Target, an ImmA/IrrE family metallo-endopeptidase from Vibrio: MNASQVLAAYWDYKLPVNVEDIAYKMGIKINKTRDDNHGSAYIDENGNKAINIDDSMPYSRQRYAIAHEIGHHVLGHVIDNGEKFYYYGHIESCENDAHLFARQLTMAKPVIDHILGAADISSVEQMSSIFGIEASKMRVRLKELKLV

Starting binder: DIVDEFEDESGDEDETQKELAELIEKEADKAFKIIDKLLKKNKDDGGDEEEIEELEEKRKQLYFAYFFFESLPTENVTVETLKNILKALIDIVR

Modelled complex:
């Protein structure tokens, strides 16, 4: 499964993307913590897919982080031992793929293309606000799509 | 329910995909026409500003769903994916 298939199955076609609703529909539990950790993806002691997210961050960062951890579950990076799974020699590839998944899930190309067709929306800051994603991540996505 | 009719035709993937894609085109066109008529009526009759905003939001949802369908890579086109998009298009105008 990839980001496009997840969106087709579970997205309500509203912005910002409700990543918590998507996780819920996928049977993935989200635990909000106060730890300094970024997010983590694991299989809990009951065999359920789960995500830990630091909720002290602004929600724009939580949205992206939740999407990133959903990516680890969807891409098969998590195994039954209840820990985030990285194959030896694949760790950077797994993180890069999860980041790409997060950008694709939260900032889908067709949605960006439609919004850029509107005459009043052209800045990274406006786009960042519409998508509910911090400007740095929005800028990465726009460069990736060769739109800036 | 038109989506439910396609749930019983799981045996021929390629023909079902083509029929679903054509149906998505038709249902999207109908959905946009419904929303545009409701928007025009509400604006002409001095309708509730909150209702107009709700209809404008539904129109944006229709655009996102349709453009998403149009941009699906061939490898991501499945019967289940197309059924989900069709259901979304119908539900948005409900």
């Amino acid at each position: 499964m990839n980001a496009s298939q997840v969106l087709a199955a579970y997205w309500d076609y509203k912005l910002p993307v409700n990543v918590e609703d998507i996780a819920y529909k996928m049977g993935i539990k989200i635990n909000k913590t106060r730890d300094d950790n970024h997010g983590s993806a694991y299989i809990d002691e009951n065999g359920n897919k789960a995500i830990n997210i630091d909720d002290s961050m602004p929600y724009s960062r939580q949205r992206y982080a939740i999407a990133h951890e959903i990516g680890h579950h969807v891409l098969g990076h998590v195994i039954d031992n209840g820990e985030k799974f990285y194959y030896y020699g694949h760790i950077e590839s797994c993180e890069n793929d999860a980041h790409l998944f997060a950008r694709q899930l939260t900032m889908a190309k067709p949605v960006i293309d439609h919004i850029l067709g509107a005459a009043d929306i052209s800045s990274v800051e406006q786009m960042s606000s519409i998508f509910g994603i911090e400007a740095s991540k929005m800028r990465v996505r726009l460069k990736e799509l060769k739109l800036v | 329910d038109i989506v439910d009719e396609f749930e019983d035709e799981s045996g021929d993937e390629d023909e079902t995909q083509k029929e679903l894609a054509e149906l998505i085109e038709k249902e999207a066109d109908k959905a946009f026409k419904i929303i545009d008529k409701l928007l025009k009526k509400n604006k002409d009759d001095g309708g509730d500003e909150e209702e107009i905003e709700e209809l404008e939001e539904k129109r944006k949802q229709l655009y996102f769903a349709y453009f998403f369908f149009e941009s699906l890579p061939t490898e991501n086109v499945t019967v289940e994916t197309l059924k989900n998009i069709l259901k979304a298009l119908i539900d948005i105008v409900r």

The site on the target combined an N-terminal helix (S4, L7, A8, A9), the loop after it (W11 through L15) and a helix near the C-terminus (P110, V111, H114). The binder met it mainly with helix 3, assisted by helix 4 and a hydrogen bond from its loop residue N76 to target N2. All structures and binding outcomes described here were computed, and none was measured.

The first step, Q61Y/I85T, was predicted to give a much weaker binder. Binder Q61 had donated or accepted a hydrogen bond at the backbone of target D12 and rested against Y13 and K14, while binder I85 only grazed target A8 and Y13. The variant had no reliable pose. Losing the glutamine's bond may have mattered, but the two replacements could not be separated.

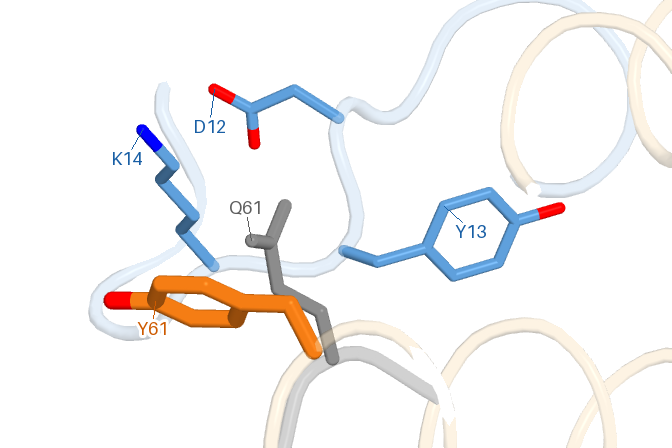
Q61Y beside target D12, Y13 and K14, with the old side chain gray, the new one orange and target residues blue. The close-ups each come from a single predicted structure, whose polar contacts are dashed; the discussion ignores those that don't recur across predictions.

With A65L, the modelled interaction got stronger. Leucine touched target Y13, as alanine had, but offered the ring more nonpolar surface, which probably tightened the fit. Binder F64 also reached target I115, and binder I85 settled against target A8. This became the best design so far.

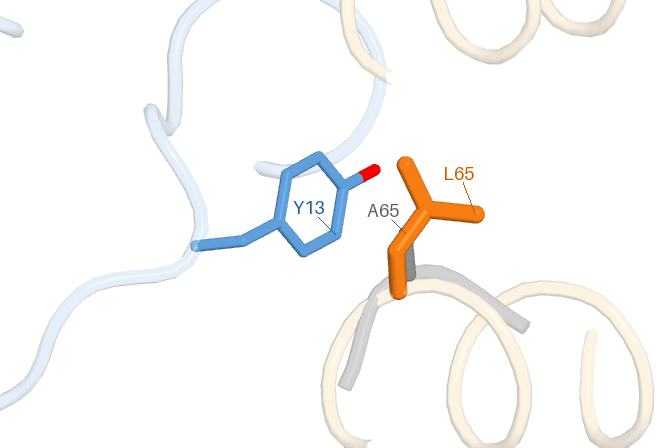
A65L next to target Y13.

Q61Y/F68M was expected to bind far more weakly. Besides removing the glutamine again, it put a flexible methionine in place of the binder ring that lay across target S4, L7, A8 and Y13. No dependable pose emerged, so the methionine's own effect was unclear. The design with A65L alone was kept.

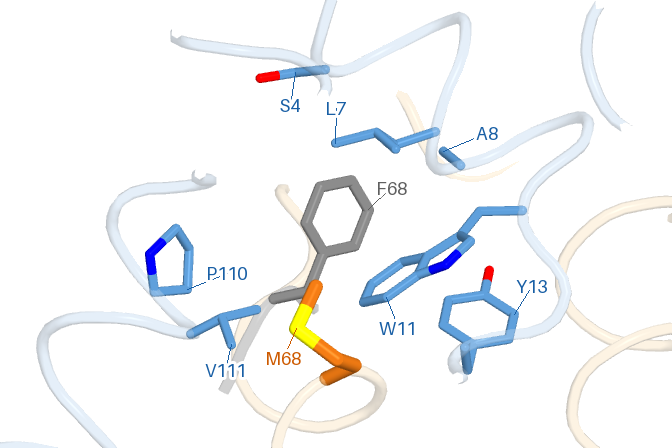
F68M among target S4, L7, A8, W11, Y13, P110 and V111.

F64L weakened the modelled interaction and was dropped. Binder F64 had spanned two parts of the target, touching W11, Y13 and L15 in the loop and V111, H114 and I115 in the helix. Leucine held only the loop contacts, suggesting that a smaller hydrophobic side chain could not bridge the gap.

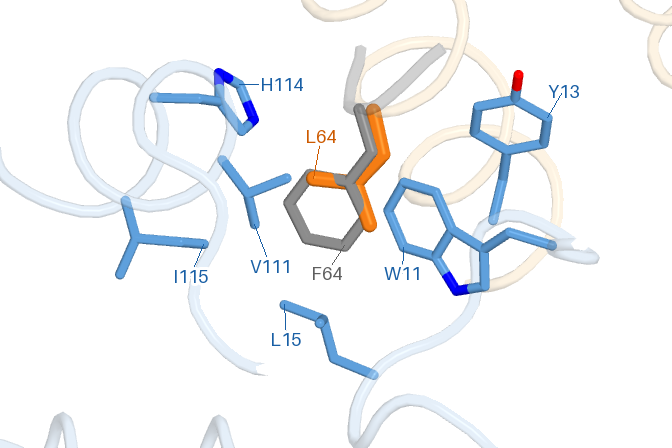
F64L with target W11, Y13, L15, V111, H114 and I115.

After E50A, predicted binding was about the same. Neither side chain made steady contact at this helix 3 position, so the charge appeared to matter little. Binder I85 lost its contact with target A8 at no evident cost. The replacement was not retained.

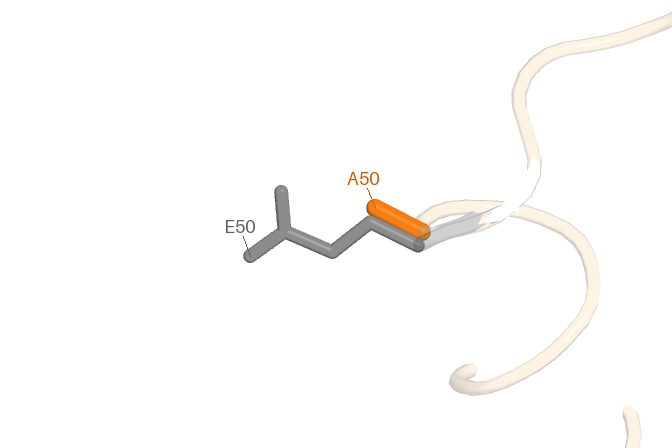
E50A, with no target residue near enough to draw.

The next step, Q61L/N84G, produced what was expected to be a much weaker binder. Leucine's side chain could not hydrogen-bond to target D12, and glycine removed the binder side chain that had touched target A9, while possibly loosening helix 4. Without a trustworthy pose, either explanation remained open, and both replacements were discarded.

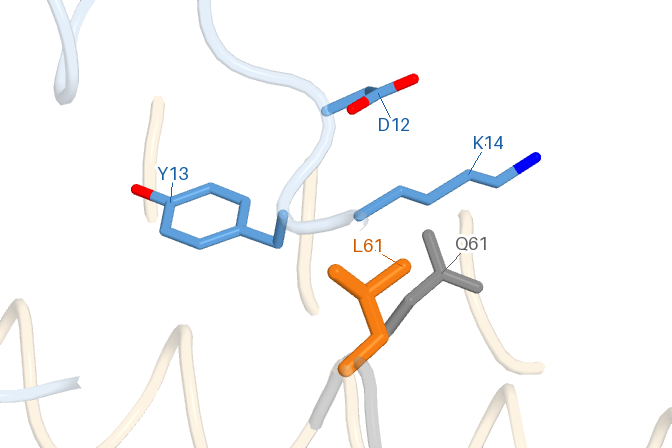
Q61L, overlaid on the earlier design's pose, near target D12, Y13 and K14.

F64H made the modelled interaction far weaker and was rejected. The variant could not be placed on the target with confidence. Histidine is aromatic but smaller and more polar than phenylalanine, and it was probably a poor match for the largely nonpolar surface around target L15, V111 and I115.

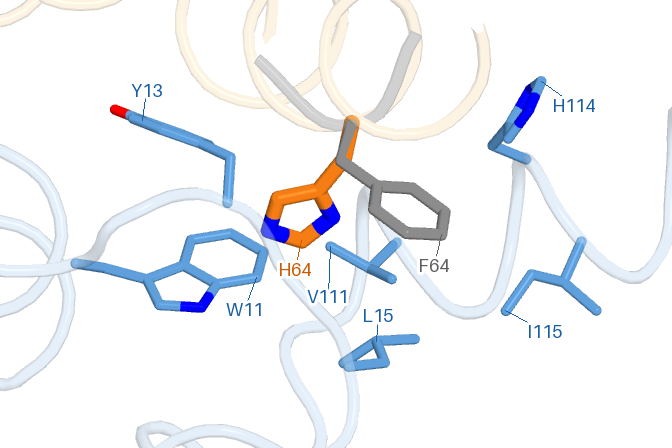
F64H, overlaid on the earlier design's pose, among target W11, Y13, L15, V111, H114 and I115.

F64Y/S71D was predicted to be a stronger binder. Tyrosine preserved the bridge from target Y13 and L15 to V111, H114 and I115, though it no longer touched W11. Aspartate lay against target P110 as serine had, and the contact between binder I85 and target A8 disappeared. No new contact explained the gain, and neither replacement could be credited alone. Both joined A65L in the best design so far.

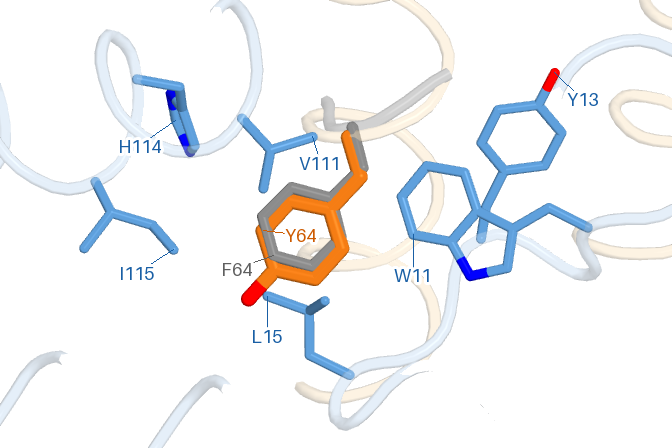
F64Y with target W11, Y13, L15, V111, H114 and I115.

Under Q61M/D71F, the modelled interaction got weaker, and the pair was set aside. Methionine still rested on target Y13 and K14 but lacked the bond to the D12 backbone, while phenylalanine gained no partner beyond target P110. The missing bond was a plausible cause, consistent with the other replacements of binder Q61, though none was tested alone.

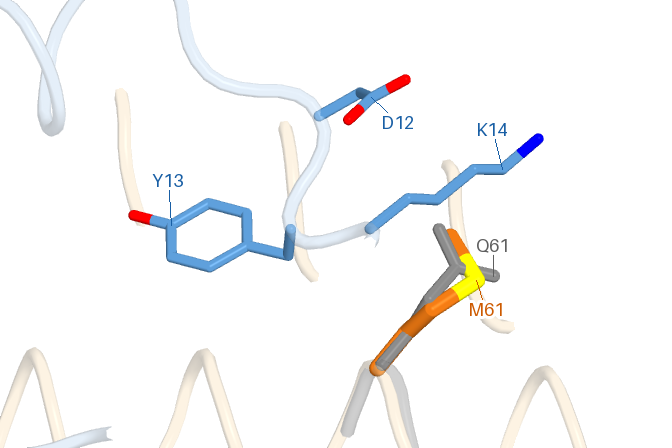
Q61M beside target D12, Y13 and K14.

Y64H/F68Y was expected to be a far weaker binder and was not kept. The binder adopted a different pose, in which its H64 touched target A8 and hydrogen-bonded to Y13 but had left L15 and the V111 helix. Binder Y68 had no steady contact at all. One new hydrogen bond apparently could not make up for so much lost packing.

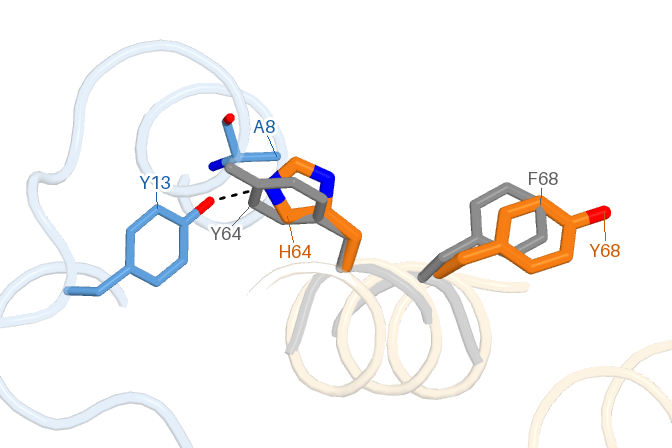
Y64H/F68Y near target A8 and Y13, with the old binder overlaid on the new pose.

F67L/F68Y sharply weakened predicted binding and was discarded. Leucine retained the contacts with target P110 and H114, and tyrosine kept those of binder F68 while adding hydrogen bonds to target S4, including its backbone. However, binder Y64 lost target H114 and I115. Accommodating the new hydroxyl may have pulled the binder away from that helix, although the leucine could also have contributed.

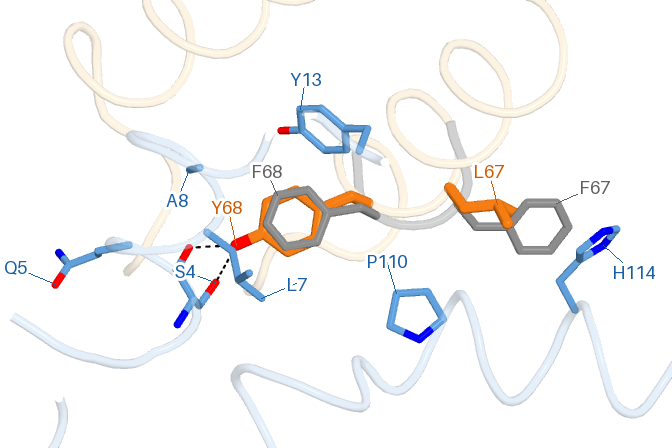
F67L/F68Y among target S4, Q5, L7, A8, Y13, P110 and H114.

Y63Q/F67A gave a design expected to bind more strongly. Glutamine took over the tyrosine's contact with target H114, and alanine kept P110 while giving up H114. Removing two bulky rings may have eased crowding against this helix, but the contacts did not establish that or show which replacement helped. The pair was carried forward in the new best design so far.

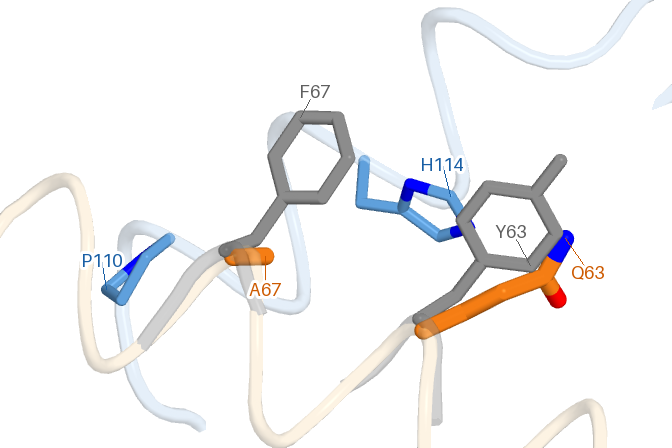
Y63Q/F67A next to target P110 and H114.

I35L/N84D left the modelled interaction essentially unchanged and was not adopted. Binder position 35, in helix 2, had no lasting target contact with either residue. Aspartate touched target A9 just as the similarly shaped asparagine had, suggesting that a negative charge was tolerated there.

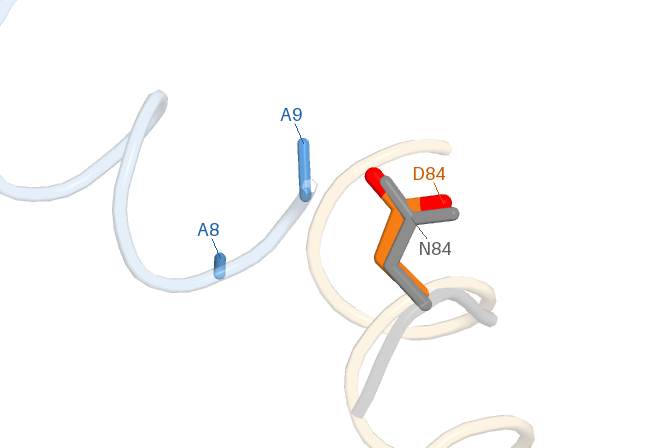
N84D beside target A8 and A9.

With Y64G/A88S, the modelled interaction became much weaker, and the variant was dropped. Glycine erased the binder's bridging ring and barely reached target Y13. Serine still touched Y13, and binder I92 now did too, while binder D71 came close to the like-charged target D113. Losing the ring was the likeliest cause, given the earlier results at position 64, but it was not isolated.

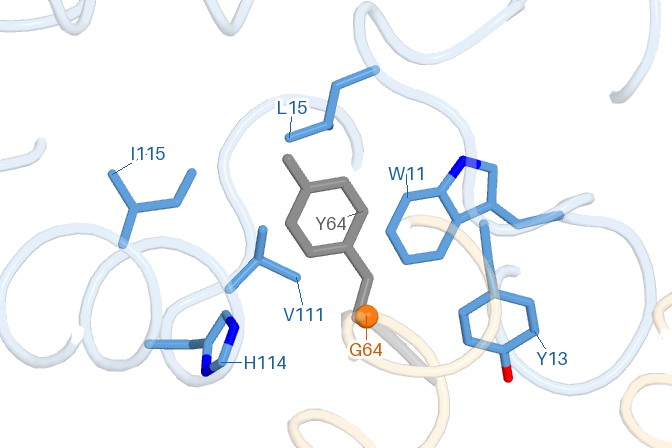
Y64G with target W11, Y13, L15, V111, H114 and I115.

D71N/A88P was expected to bind about as well as the best design so far, which stayed in place. Asparagine kept the contact with target P110, and proline, despite its tendency to disturb helices, kept the one with Y13. Binder N76 gained a hydrogen bond to target S4, while binder Y64 lost target Y13 and binder A67 lost P110. These shifts may have offset one another.

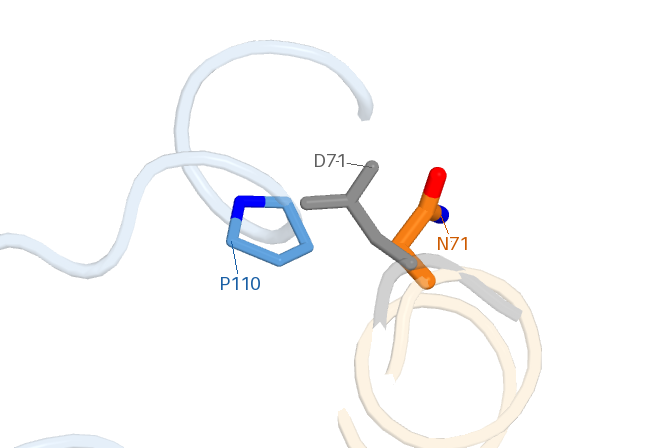
D71N next to target P110.

F68L made no appreciable difference to predicted binding and was not carried forward. Leucine gave up target S4 but still covered L7, A8 and Y13. Meanwhile, binder Y64 picked up target W11, and binder I85 regained A8. A branched nonpolar side chain therefore seemed sufficient at position 68.

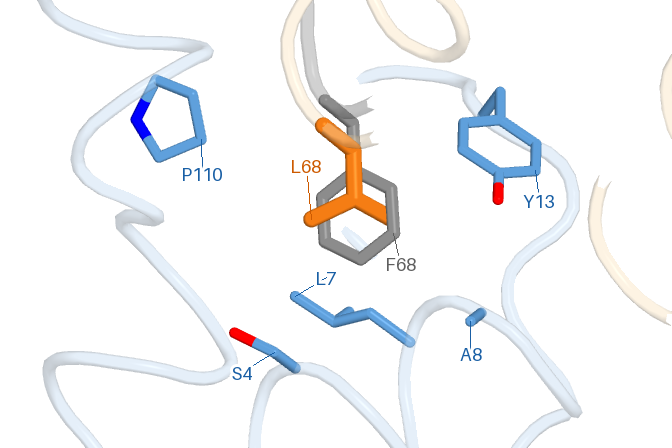
F68L among target S4, L7, A8, Y13 and P110.

L65W was predicted to make a much weaker binder and was rejected. Where leucine had lain against target Y13, tryptophan found no steady contact. The pose shifted, and binder A67 lost target P110. The space that suited leucine better than alanine was probably too tight for a double ring.

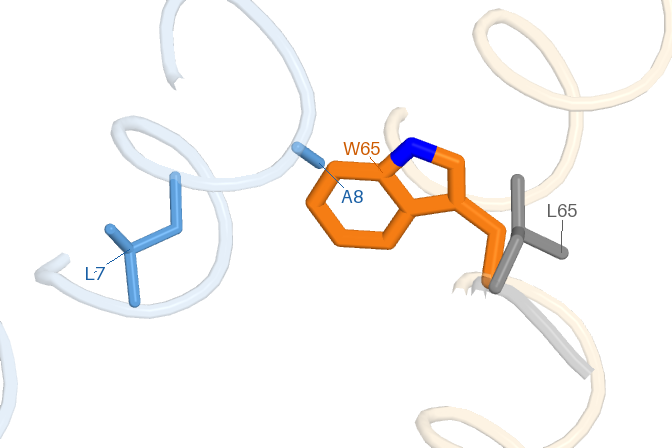
L65W near target L7 and A8, with the old binder overlaid on the new pose.

With K60L, the modelled interaction held about level, and the replacement was not kept. Although binder position 60 adjoined Q61, neither lysine nor leucine engaged the target consistently, so the added hydrophobic surface apparently had nothing to rest against.

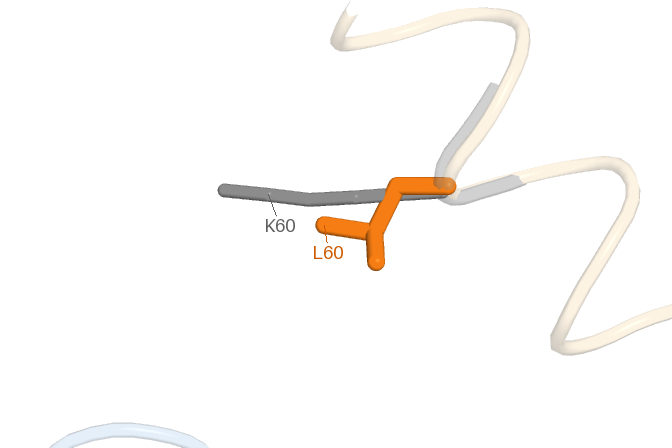
K60L, with no target residue near enough to draw.

The best design overall carried Y63Q/F64Y/A65L/F67A/S71D. It was expected to be a much stronger binder than the starting design, and its interface was predicted with confidence.

Final binder: DIVDEFEDESGDEDETQKELAELIEKEADKAFKIIDKLLKKNKDDGGDEEEIEELEEKRKQLQYLYAFFEDLPTENVTVETLKNILKALIDIVR

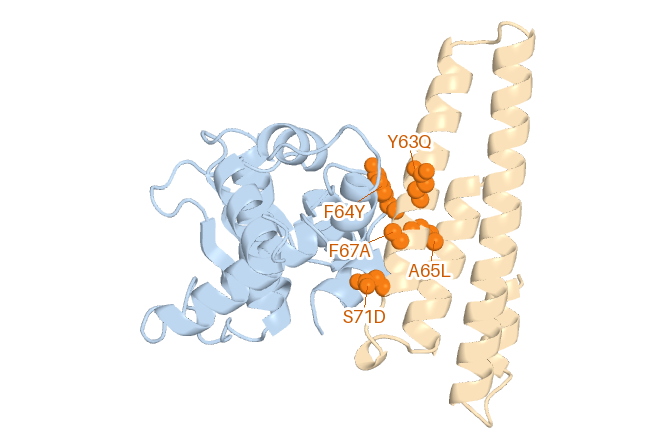
The final complex, with the target pale blue, the binder pale orange and side chains that differ from the start shown as orange spheres.

For this target, the predictions favored a binder helix that packed around Y13 while also reaching the V111 helix. Binder position 64 made that bridge and did best with phenylalanine or tyrosine. Position 65 favored leucine against target Y13, and position 68 accepted phenylalanine or leucine over target L7, A8 and Y13. Glutamine at binder position 61, bonded to the target D12 backbone, appeared worth keeping, though that evidence came only from paired replacements.

Near target P110 and H114, the predictions favored glutamine at binder position 63 together with alanine at 67, and allowed small polar residues at 71. Binder N76, N84 and A88 completed the interface at target N2, A9 and Y13. The choices to avoid were leucine, histidine or glycine at binder position 64, tryptophan at 65 and, less certainly, tyrosine at 68. Extra hydrogen bonds did not rescue predicted binding when the bridging contacts were lost.